Interviewer: The target is a GatB/YqeY domain-containing protein from Gammaproteobacteria: MRMLLLLLPILIPPPLPAAFHACPTPHLGRSTQHVLAPRPPLKPTLRSHRMPLKQQLTDDMKAAMKSGDKHSLGVIRLINAAIKQKEVDERIELDDAAVIAVLDKMVKQRKDSVTQFEAAAREDLAQIEREEIVVIERYLPAKMGEAEIVAAIQTAMTETGASSPADIGKLMGALKPKLAGQADMGVLSTLVKQHLAG

The starting binder is a nanobody: QVQLVESGGGLVQAGGTLKLSCAASGSILGIYNMAWYRQAPGKQRELVASISYSGYTYYADSVKGRFTISKDNAENTLYLRMNSLKPEDTAVYYCKAARRLIGRIPDYWGQGTQVTVSS

Predicted complex (target, then binder):
């Protein structure tokens, strides 16, 4: 009597699923155009690739024309007209600080208009002014609000161990490098004194 | 450096609602100008809505009255609530952060989230 054979089952592992390609992150072409810019430098700057604000406004006007962004284009034209008028009236070229002063005035005027249109129940006109402020503020250095300054103070108090008025110098020394150009230093000093007095 | 991560995209029927979120690395929404852009296949990327660092808003005409941009600085999150969606709103939606620094305005972009509106 002969007996045998069992067939062995063979498991073949399934093929791995194909990975989906992630789409590359698109970006504005302005961020890539300055690789290996021509040398030598045209003016003393701390970094290559810095642009004066007037140049940034010109480049953004051209980009808005190409993309059909009529809103940004209209407001940038208003900005450039205000700059040019001041340059002609005073017979100078504005530097970045003077351009920022023009922009600050333009924002202040529009904020005043928003208040007046709101008081007149003209929300349609107030919104037009607000939409112009959005564009102008692209070119202004952002200022930290009081809540952000308080949060930064509280974090720095924890990090430095500052807890009393004797620690003002230590706390300000830690905060100034982090917040320079972002916070009003008078507001910062006042809030620091208040937090250390408690 | 700033990292931005969008979420909340998906498939929705025309007339529907979606809420997009953009989570930011670090406490930046009080000092960066934020925006939503979109790009449909074969089209240029276009601005949908923006909110300045001080909170002023802008909407493209095609979305005005239907979309709402907002931010929560405490949560470091930018939002886009999209109501009354149309098939024309189908696109990849991108979060953007920009801030003026001395002599330049660096931009940061998220990876995008797909929104598809079926008819």
């Amino acid at each position: 009597m002969r007996m045998l054979l069992l067939l062995l089952p063979i498991l073949i592992p399934p093929p791995l699923p194909a990975a989906f390609h992630a789409c590359p992150t698109p970006h504005l072409g302005r961020s890539t155009q300055h690789v290996l810019a021509p040398r030598p430098p045209l003016k003393p700057t701390l970094r290559s690739h810095r642009m004066p604000l007037k140049q940034q406004l010109t480049d953004d006007m051209k980009a808005a024309m190409k993309s059909g962004d009529k809103h940004s284009l209209g407001v940038i034209r208003l900005i450039n007209a205000a700059i040019k008028q001041k340059e002609v009236d005073e017979r100078i070229e504005l530097d970045d600080a003077a351009v920022i002063a023009v922009l600050d005035k333009m924002v202040k005027q529009r904020k005043d208009s928003v208040t007046q249109f709101e008081a007149a129940a003209r929300e349609d006109l107030a919104q037009i002014e607000r939409e112009e402020i959005v564009v102008i503020e692209r070119y202004l250095p952002a200022k930290m609000g009081e809540a952000e300054i308080v949060a930064a103070i509280q974090t720095a108090m924890t990090e430095t161990g500052a807890s009393s008025p004797a620690d003002i110098g230590k706390l300000m020394g830690a905060l100034k490098p982090k917040l320079a150009g972002q916070a009003d230093m008078g507001v910062l000093s006042t809030l620091v004194k208040q937090h250390l007095a408690g | 450096q700033v990292q931005l991560v969008e979420s909340g995209g998906g498939l929705v029927q025309a007339g529907g609602t979606l809420k997009l979120s953009c989570a930011a690395s670090g406490s930046i929404l009080g000092i960066y100008n934020m925006a939503w852009y979109r790009q449909a296949p074969g089209k240029q990327r276009e601005l949908v809505a923006s909110i300045s660092y001080s909170g002023y808003t802008y909407y493209a005409d095609s979305v005005k009255g239907r979309f709402t941009i907002s931010k929560d600085n405490a949560e470091n999150t930018l939002y886009l609530r999209m109501n009354s969606l149309k098939p024309e709103d189908t696109a990849v939606y991108y979060c953007k952060a920009a801030r003026r620094l001395i002599g330049r305005i660096p931009d940061y972009w998220g990876q995008g989230t797909q929104v598809t509106v079926s008819s």

Where do they meet?

Designer: Mostly where CDR2 lies against a target helix. Binder S52 and S54 hydrogen-bond to target E137, with tyrosines packed nearby, and framework K64 forms a salt bridge with target E131. Numbering runs sequentially along each chain, without an antibody scheme. All structures and outcomes here are computed, not measured.

Interviewer: The first candidate combines Y56→D and D107→T. What happens?

Designer: Binder Y56 rests against target K111, R130 and I133, while D107 has no steady partner. The pair is predicted to be severely damaging, and the binder cannot be placed reliably. Aspartate may be too short to cover that patch, though neither mutation is tested alone.

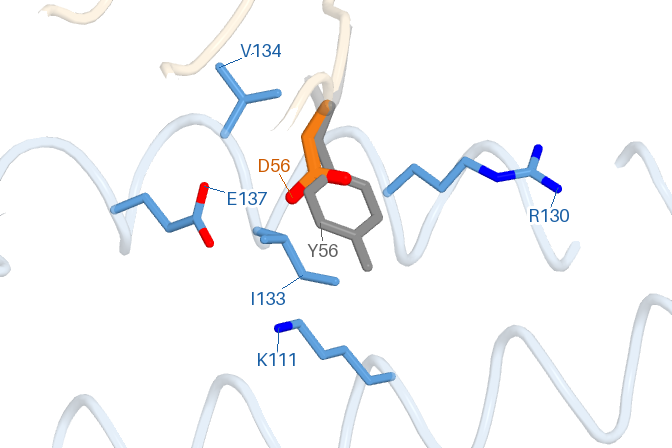
Y56→D near target K111, R130 and I133, with the old side chain gray, the new orange and the target blue. Only one of the repeated predictions is pictured each time, with dashes for its possible hydrogen bonds; some don't hold up in repeat predictions, and the text doesn't count them.

Interviewer: What about S52→V with Y53→R?

Designer: Both original residues touch target E137, and Y53 also meets target A142. The modelled interface deteriorates sharply, leaving no dependable pose. Valine lacks serine's hydrogen-bonding hydroxyl, which probably contributes.

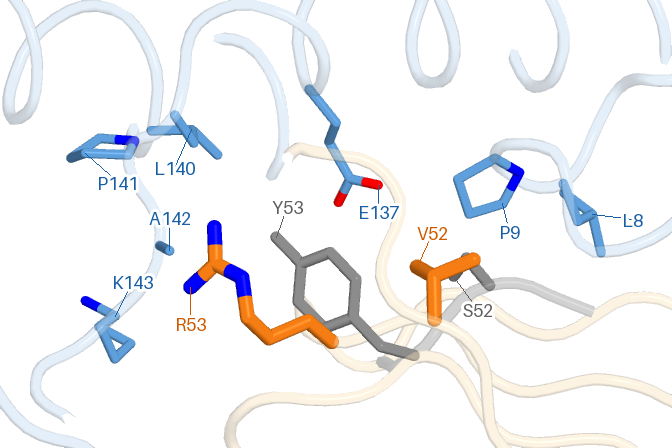
S52→V and Y53→R with target E137, P141 and A142.

Interviewer: And Y59→K with D107→T?

Designer: Y59 only grazes target E131, and D107 is unengaged. This candidate is superior by the score and becomes the reference, the design that subsequent mutations build on. The pose shifts, but neither new residue finds a steady partner, so contacts don't explain the gain.

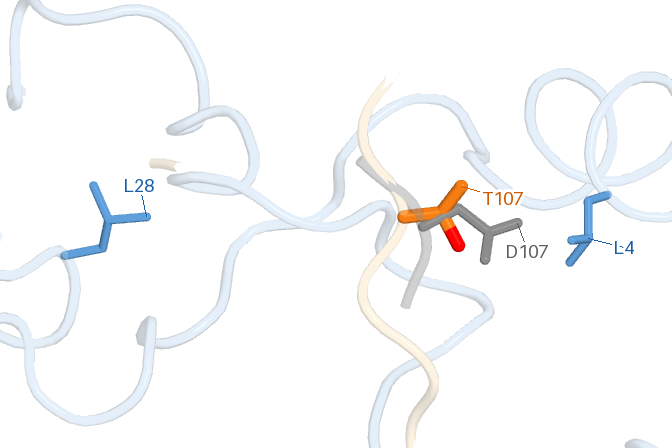
D107→T with target L4 and L28.

Interviewer: Suppose I28→V accompanies the reversal K59→Y.

Designer: Neither I28 nor K59 holds the target. The pair is predicted to be neutral, so the reference stays. V28 makes no lasting contact and Y59 again brushes target E131, suggesting that both positions matter little.

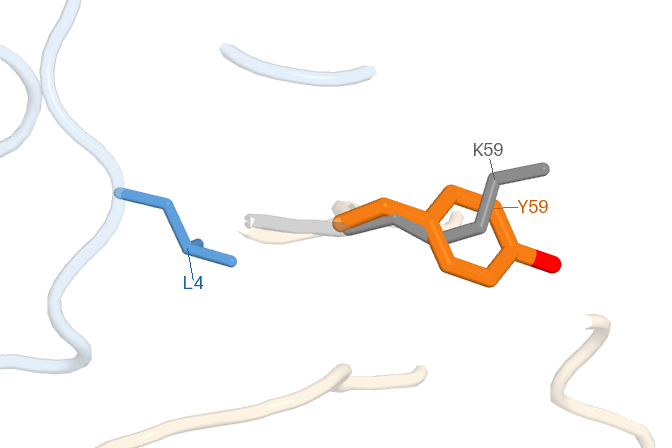
K59→Y with target L4.

Interviewer: How does Y56→H with Y108→L fare?

Designer: Y56 covers target K111, R130 and I133, while Y108 has no regular contact. The result is far inferior by the score. The binder sits differently, with H56 skimming target Q85 and L108 skimming target F117, R122 and L125. The smaller, more polar histidine may fail to anchor CDR2.

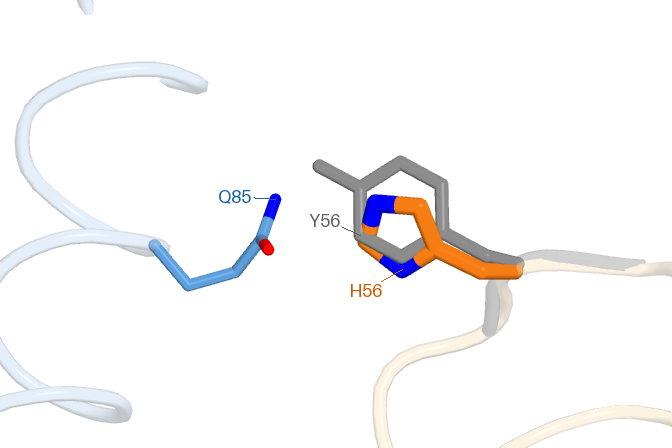
Y56→H with target Q85.

Interviewer: What of Y58→N and R104→K?

Designer: Y58 lies against target H71, E131 and V134, and R104 against target S48. Together the mutations are predicted to be strongly deleterious, and no clear pose emerges. Losing the broad aromatic surface is a plausible cause, although lysine may share the blame.

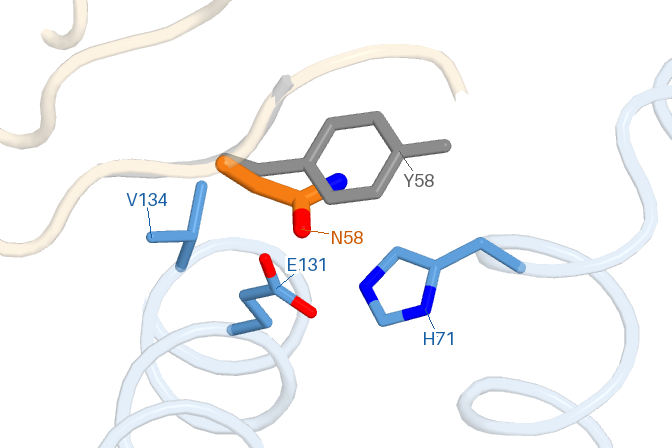
Y58→N beside target H71, E131 and V134.

Interviewer: And S52→R with T107→V?

Designer: S52 hydrogen-bonds to target E137, while T107 has no stable contact. The candidate is predicted to bind much more weakly, and its placement is uncertain. Like valine, arginine may crowd a spot suited to a small hydroxyl group, despite complementing the glutamate's charge.

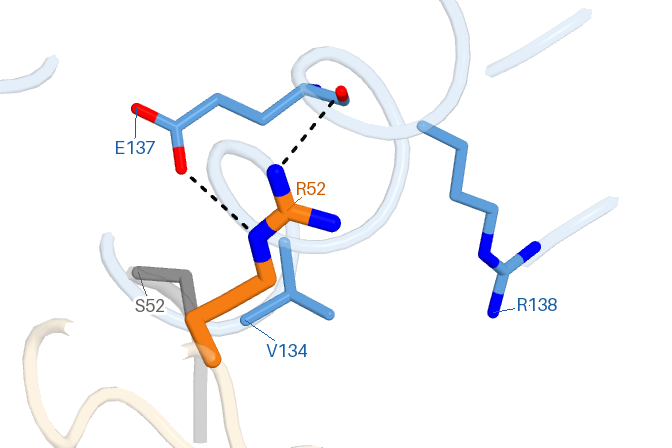
S52→R near target V134, E137 and R138.

Interviewer: What do N33→E and R100→Y do?

Designer: N33, in CDR1, hydrogen-bonds to the backbone of target E137. R100, in CDR3, lies against target L53 and Y139 to P141, bonds to Y139's backbone and pairs with target D96. The modelled interface deteriorates greatly, with no trustworthy pose. Glutamate may be repelled near E137, and tyrosine cannot replace the salt bridge.

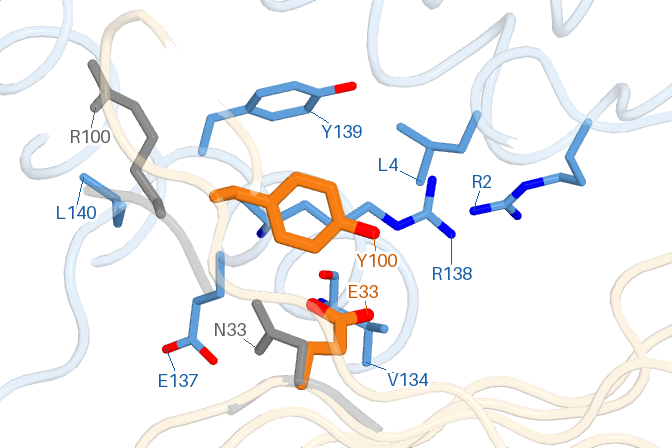
N33→E and R100→Y with target E137, Y139 and L140.

Interviewer: How about P106→D alone?

Designer: P106, in CDR3, has no consistent contact. The mutation is predicted to be beneficial and enters the reference. D106 hydrogen-bonds to target S48, and as the pose shifts, binder I105 pairs backbone to backbone with target H49. R100 also gains hydrogen bonds to target Q56 and the M51 backbone. Removing the rigid proline probably lets the loop align with the target's strand.

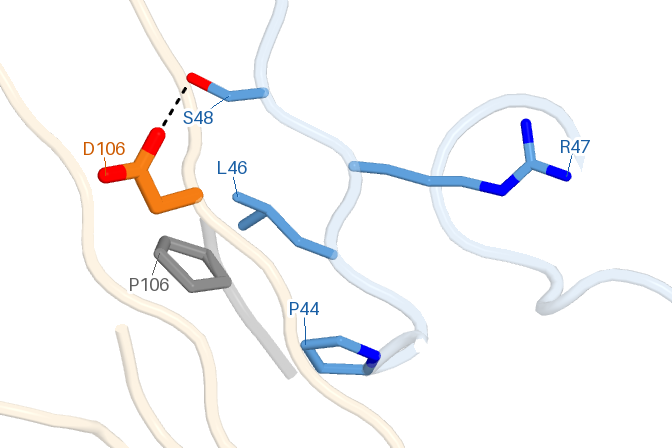
P106→D beside target L46, R47 and S48.

Interviewer: And R99→E with I105→L?

Designer: R99 forms a salt bridge with target E148. I105, besides its backbone bond, nestles against target M51 and Q56. This pair is predicted to be very damaging. E99 has no steady partner, L105 keeps the packing without the backbone bond, and binder T57 loses its hydrogen bond to target Q127. Charge repulsion at E148 is a likely contributor.

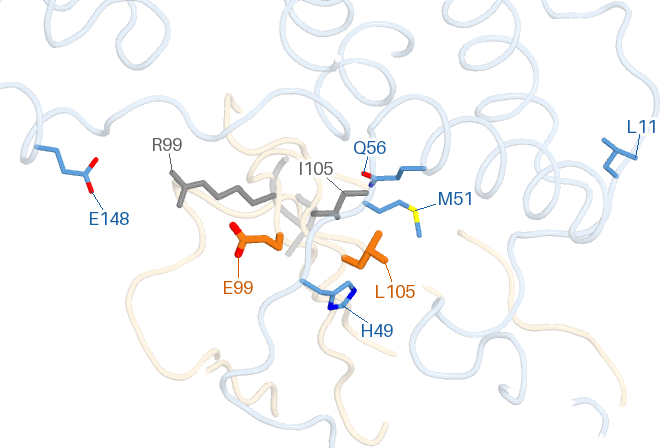
R99→E and I105→L with target H49, M51, Q56 and E148.

Interviewer: What follows from I31→K and D106→T?

Designer: I31, in CDR1, touches target A142, and D106 bonds to target S48. The modelled interface improves, making this the reference. K31 forms a salt bridge with target E148, T106 keeps the S48 bond while adding packing, and framework Q44 meets target K66. Either the charge pairing or the closer fit could be responsible.

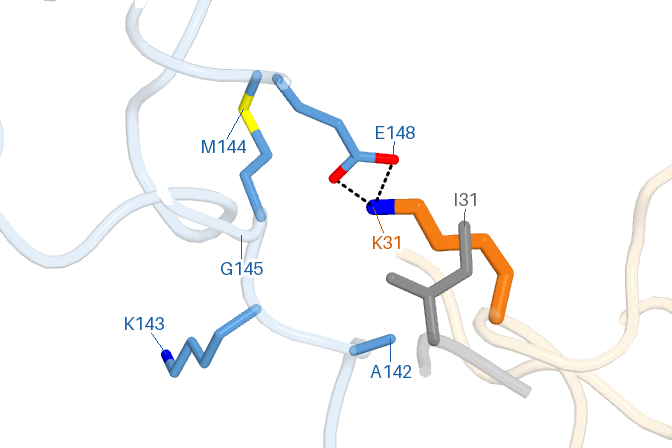
I31→K near target A142, M144 and E148.

Interviewer: Take Y56→F with T57→S.

Designer: Y56 still covers target K111, R130 and I133, while T57 lightly contacts target Q127, E131 and V134. The pair is predicted to be tolerated, with no real gain, so the reference stands. Both new residues keep those contacts, suggesting that the ring at 56 matters more than its hydroxyl.

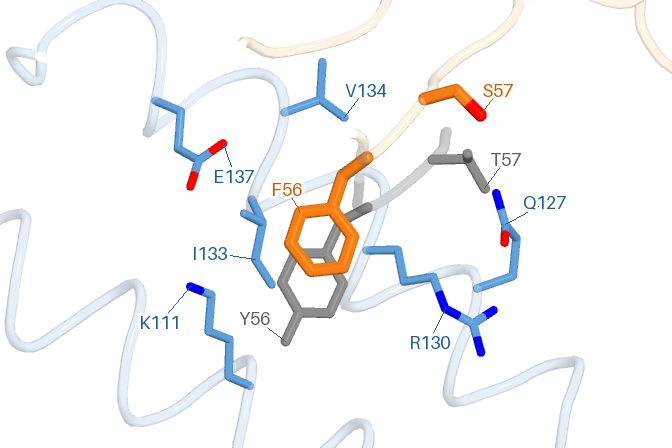
Y56→F and T57→S with target K111, Q127, R130 and I133.

Interviewer: What about R100→L and R104→L?

Designer: R100 engages target M51, L53, Q56, D96, Y139 and L140. R104 hydrogen-bonds to target S48 and leans on H49. Predicted binding is far weaker. L100 retains only packing with Y139, L104 disengages, and binder N33 loses its bond to the target backbone. Leucine presumably cannot stand in for arginine's reach and polar tip.

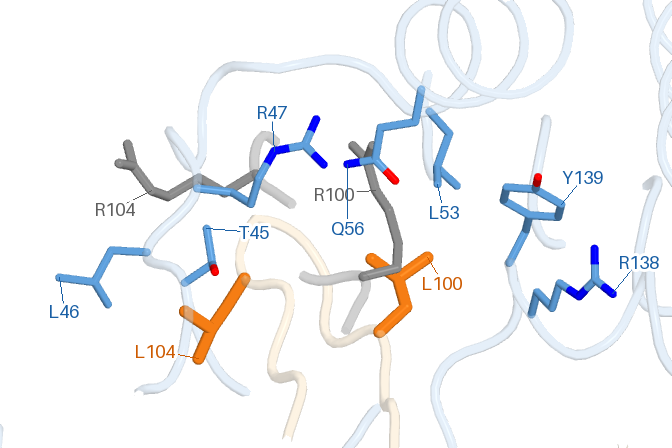
R100→L and R104→L with target R47, L53, Q56 and Y139.

Interviewer: And R100→E by itself?

Designer: The arginine holds that same network, including the salt bridge to target D96. This single mutation is predicted to be highly deleterious, and the binder finds no convincing position. That isolates R100's importance, probably because glutamate both abandons its hydrogen bonds and repels D96.

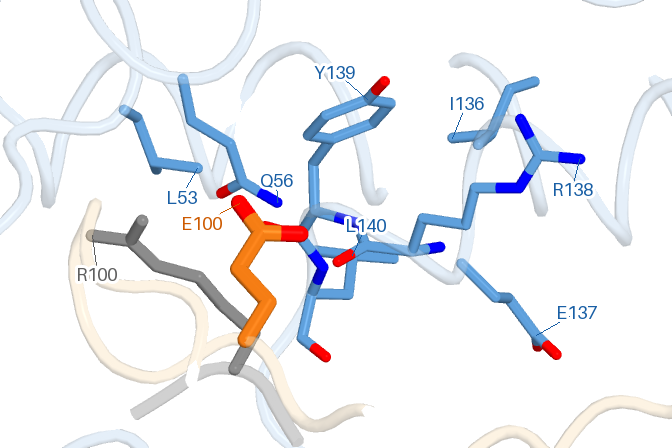
R100→E near target L53, Q56 and Y139.

Interviewer: How does Y53→R do with T107→H?

Designer: Y53 sits against target E137, P141 and A142, and T107 now shares a backbone hydrogen bond with target R47. The candidate is greatly inferior by the score. R53 keeps A142 and bonds to P141's backbone, but H107 only brushes the R47 region, and K31 loses its salt bridge. New contacts from binder S52 and R99 apparently don't compensate.

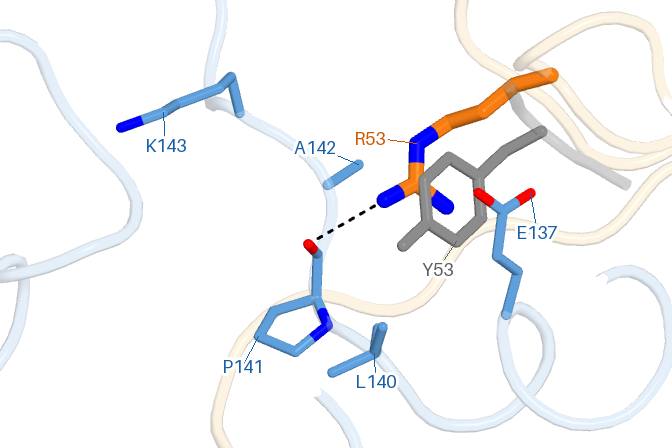
Y53→R beside target E137, P141 and A142.

Interviewer: And Y53→R with T106→L?

Designer: Y53 starts on the same patch, and T106 holds target S48. The modelled interface deteriorates, though less steeply. R53 touches target A142 and bonds to the backbones of E137, L140 and P141, while L106 trades S48 for target L46. The added hydrogen bonds may not repay the loss of the ring or of threonine's hydroxyl.

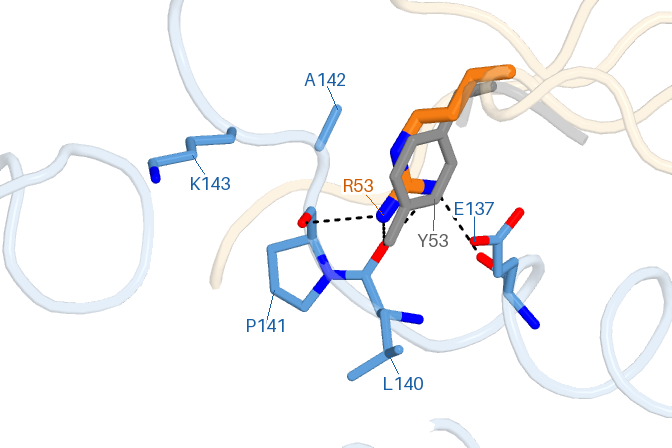
Y53→R with target E137, L140, P141 and A142.

Interviewer: Which design comes out best overall?

Designer: The one carrying I31→K, Y59→K, P106→T and D107→T. It is predicted to bind far more tightly than the start, with a confidently modelled interface: QVQLVESGGGLVQAGGTLKLSCAASGSILGKYNMAWYRQAPGKQRELVASISYSGYTYKADSVKGRFTISKDNAENTLYLRMNSLKPEDTAVYYCKAARRLIGRITTYWGQGTQVTVSS

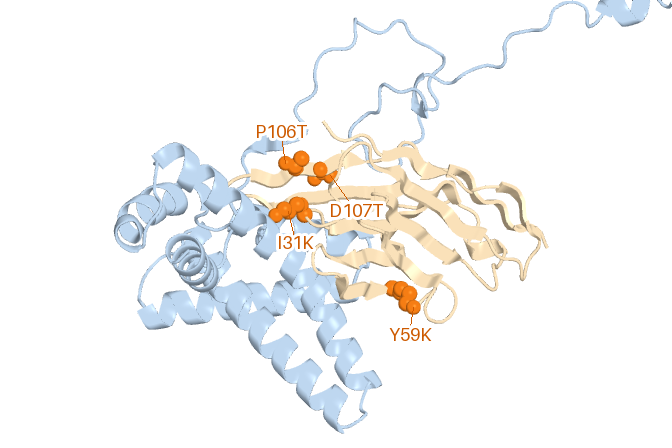
The final complex, with the target pale blue, the binder pale orange and side chains that differ from the start as orange spheres.

Interviewer: So what does this target want from a binder?

Designer: In CDR2, the predictions favor small hydroxyl side chains at 52 and 54 for target E137, surrounded by aromatic rings at 53, 56 and 58, with phenylalanine acceptable at 56. They favor positive charges facing the target's acids: most clearly binder R100 at D96, along with binder K31 at E148 and binder K64 at E131. In CDR3, they favor a backbone free to pair with target R47 to M51, with a small polar residue such as threonine at 106.

They disfavor more bulk at 52, loss of the CDR2 rings, proline at 106 and acids at 33, 99 or 100. Most of those warnings rest on paired mutations, and only those about proline at 106 and glutamate at 100 come from single changes.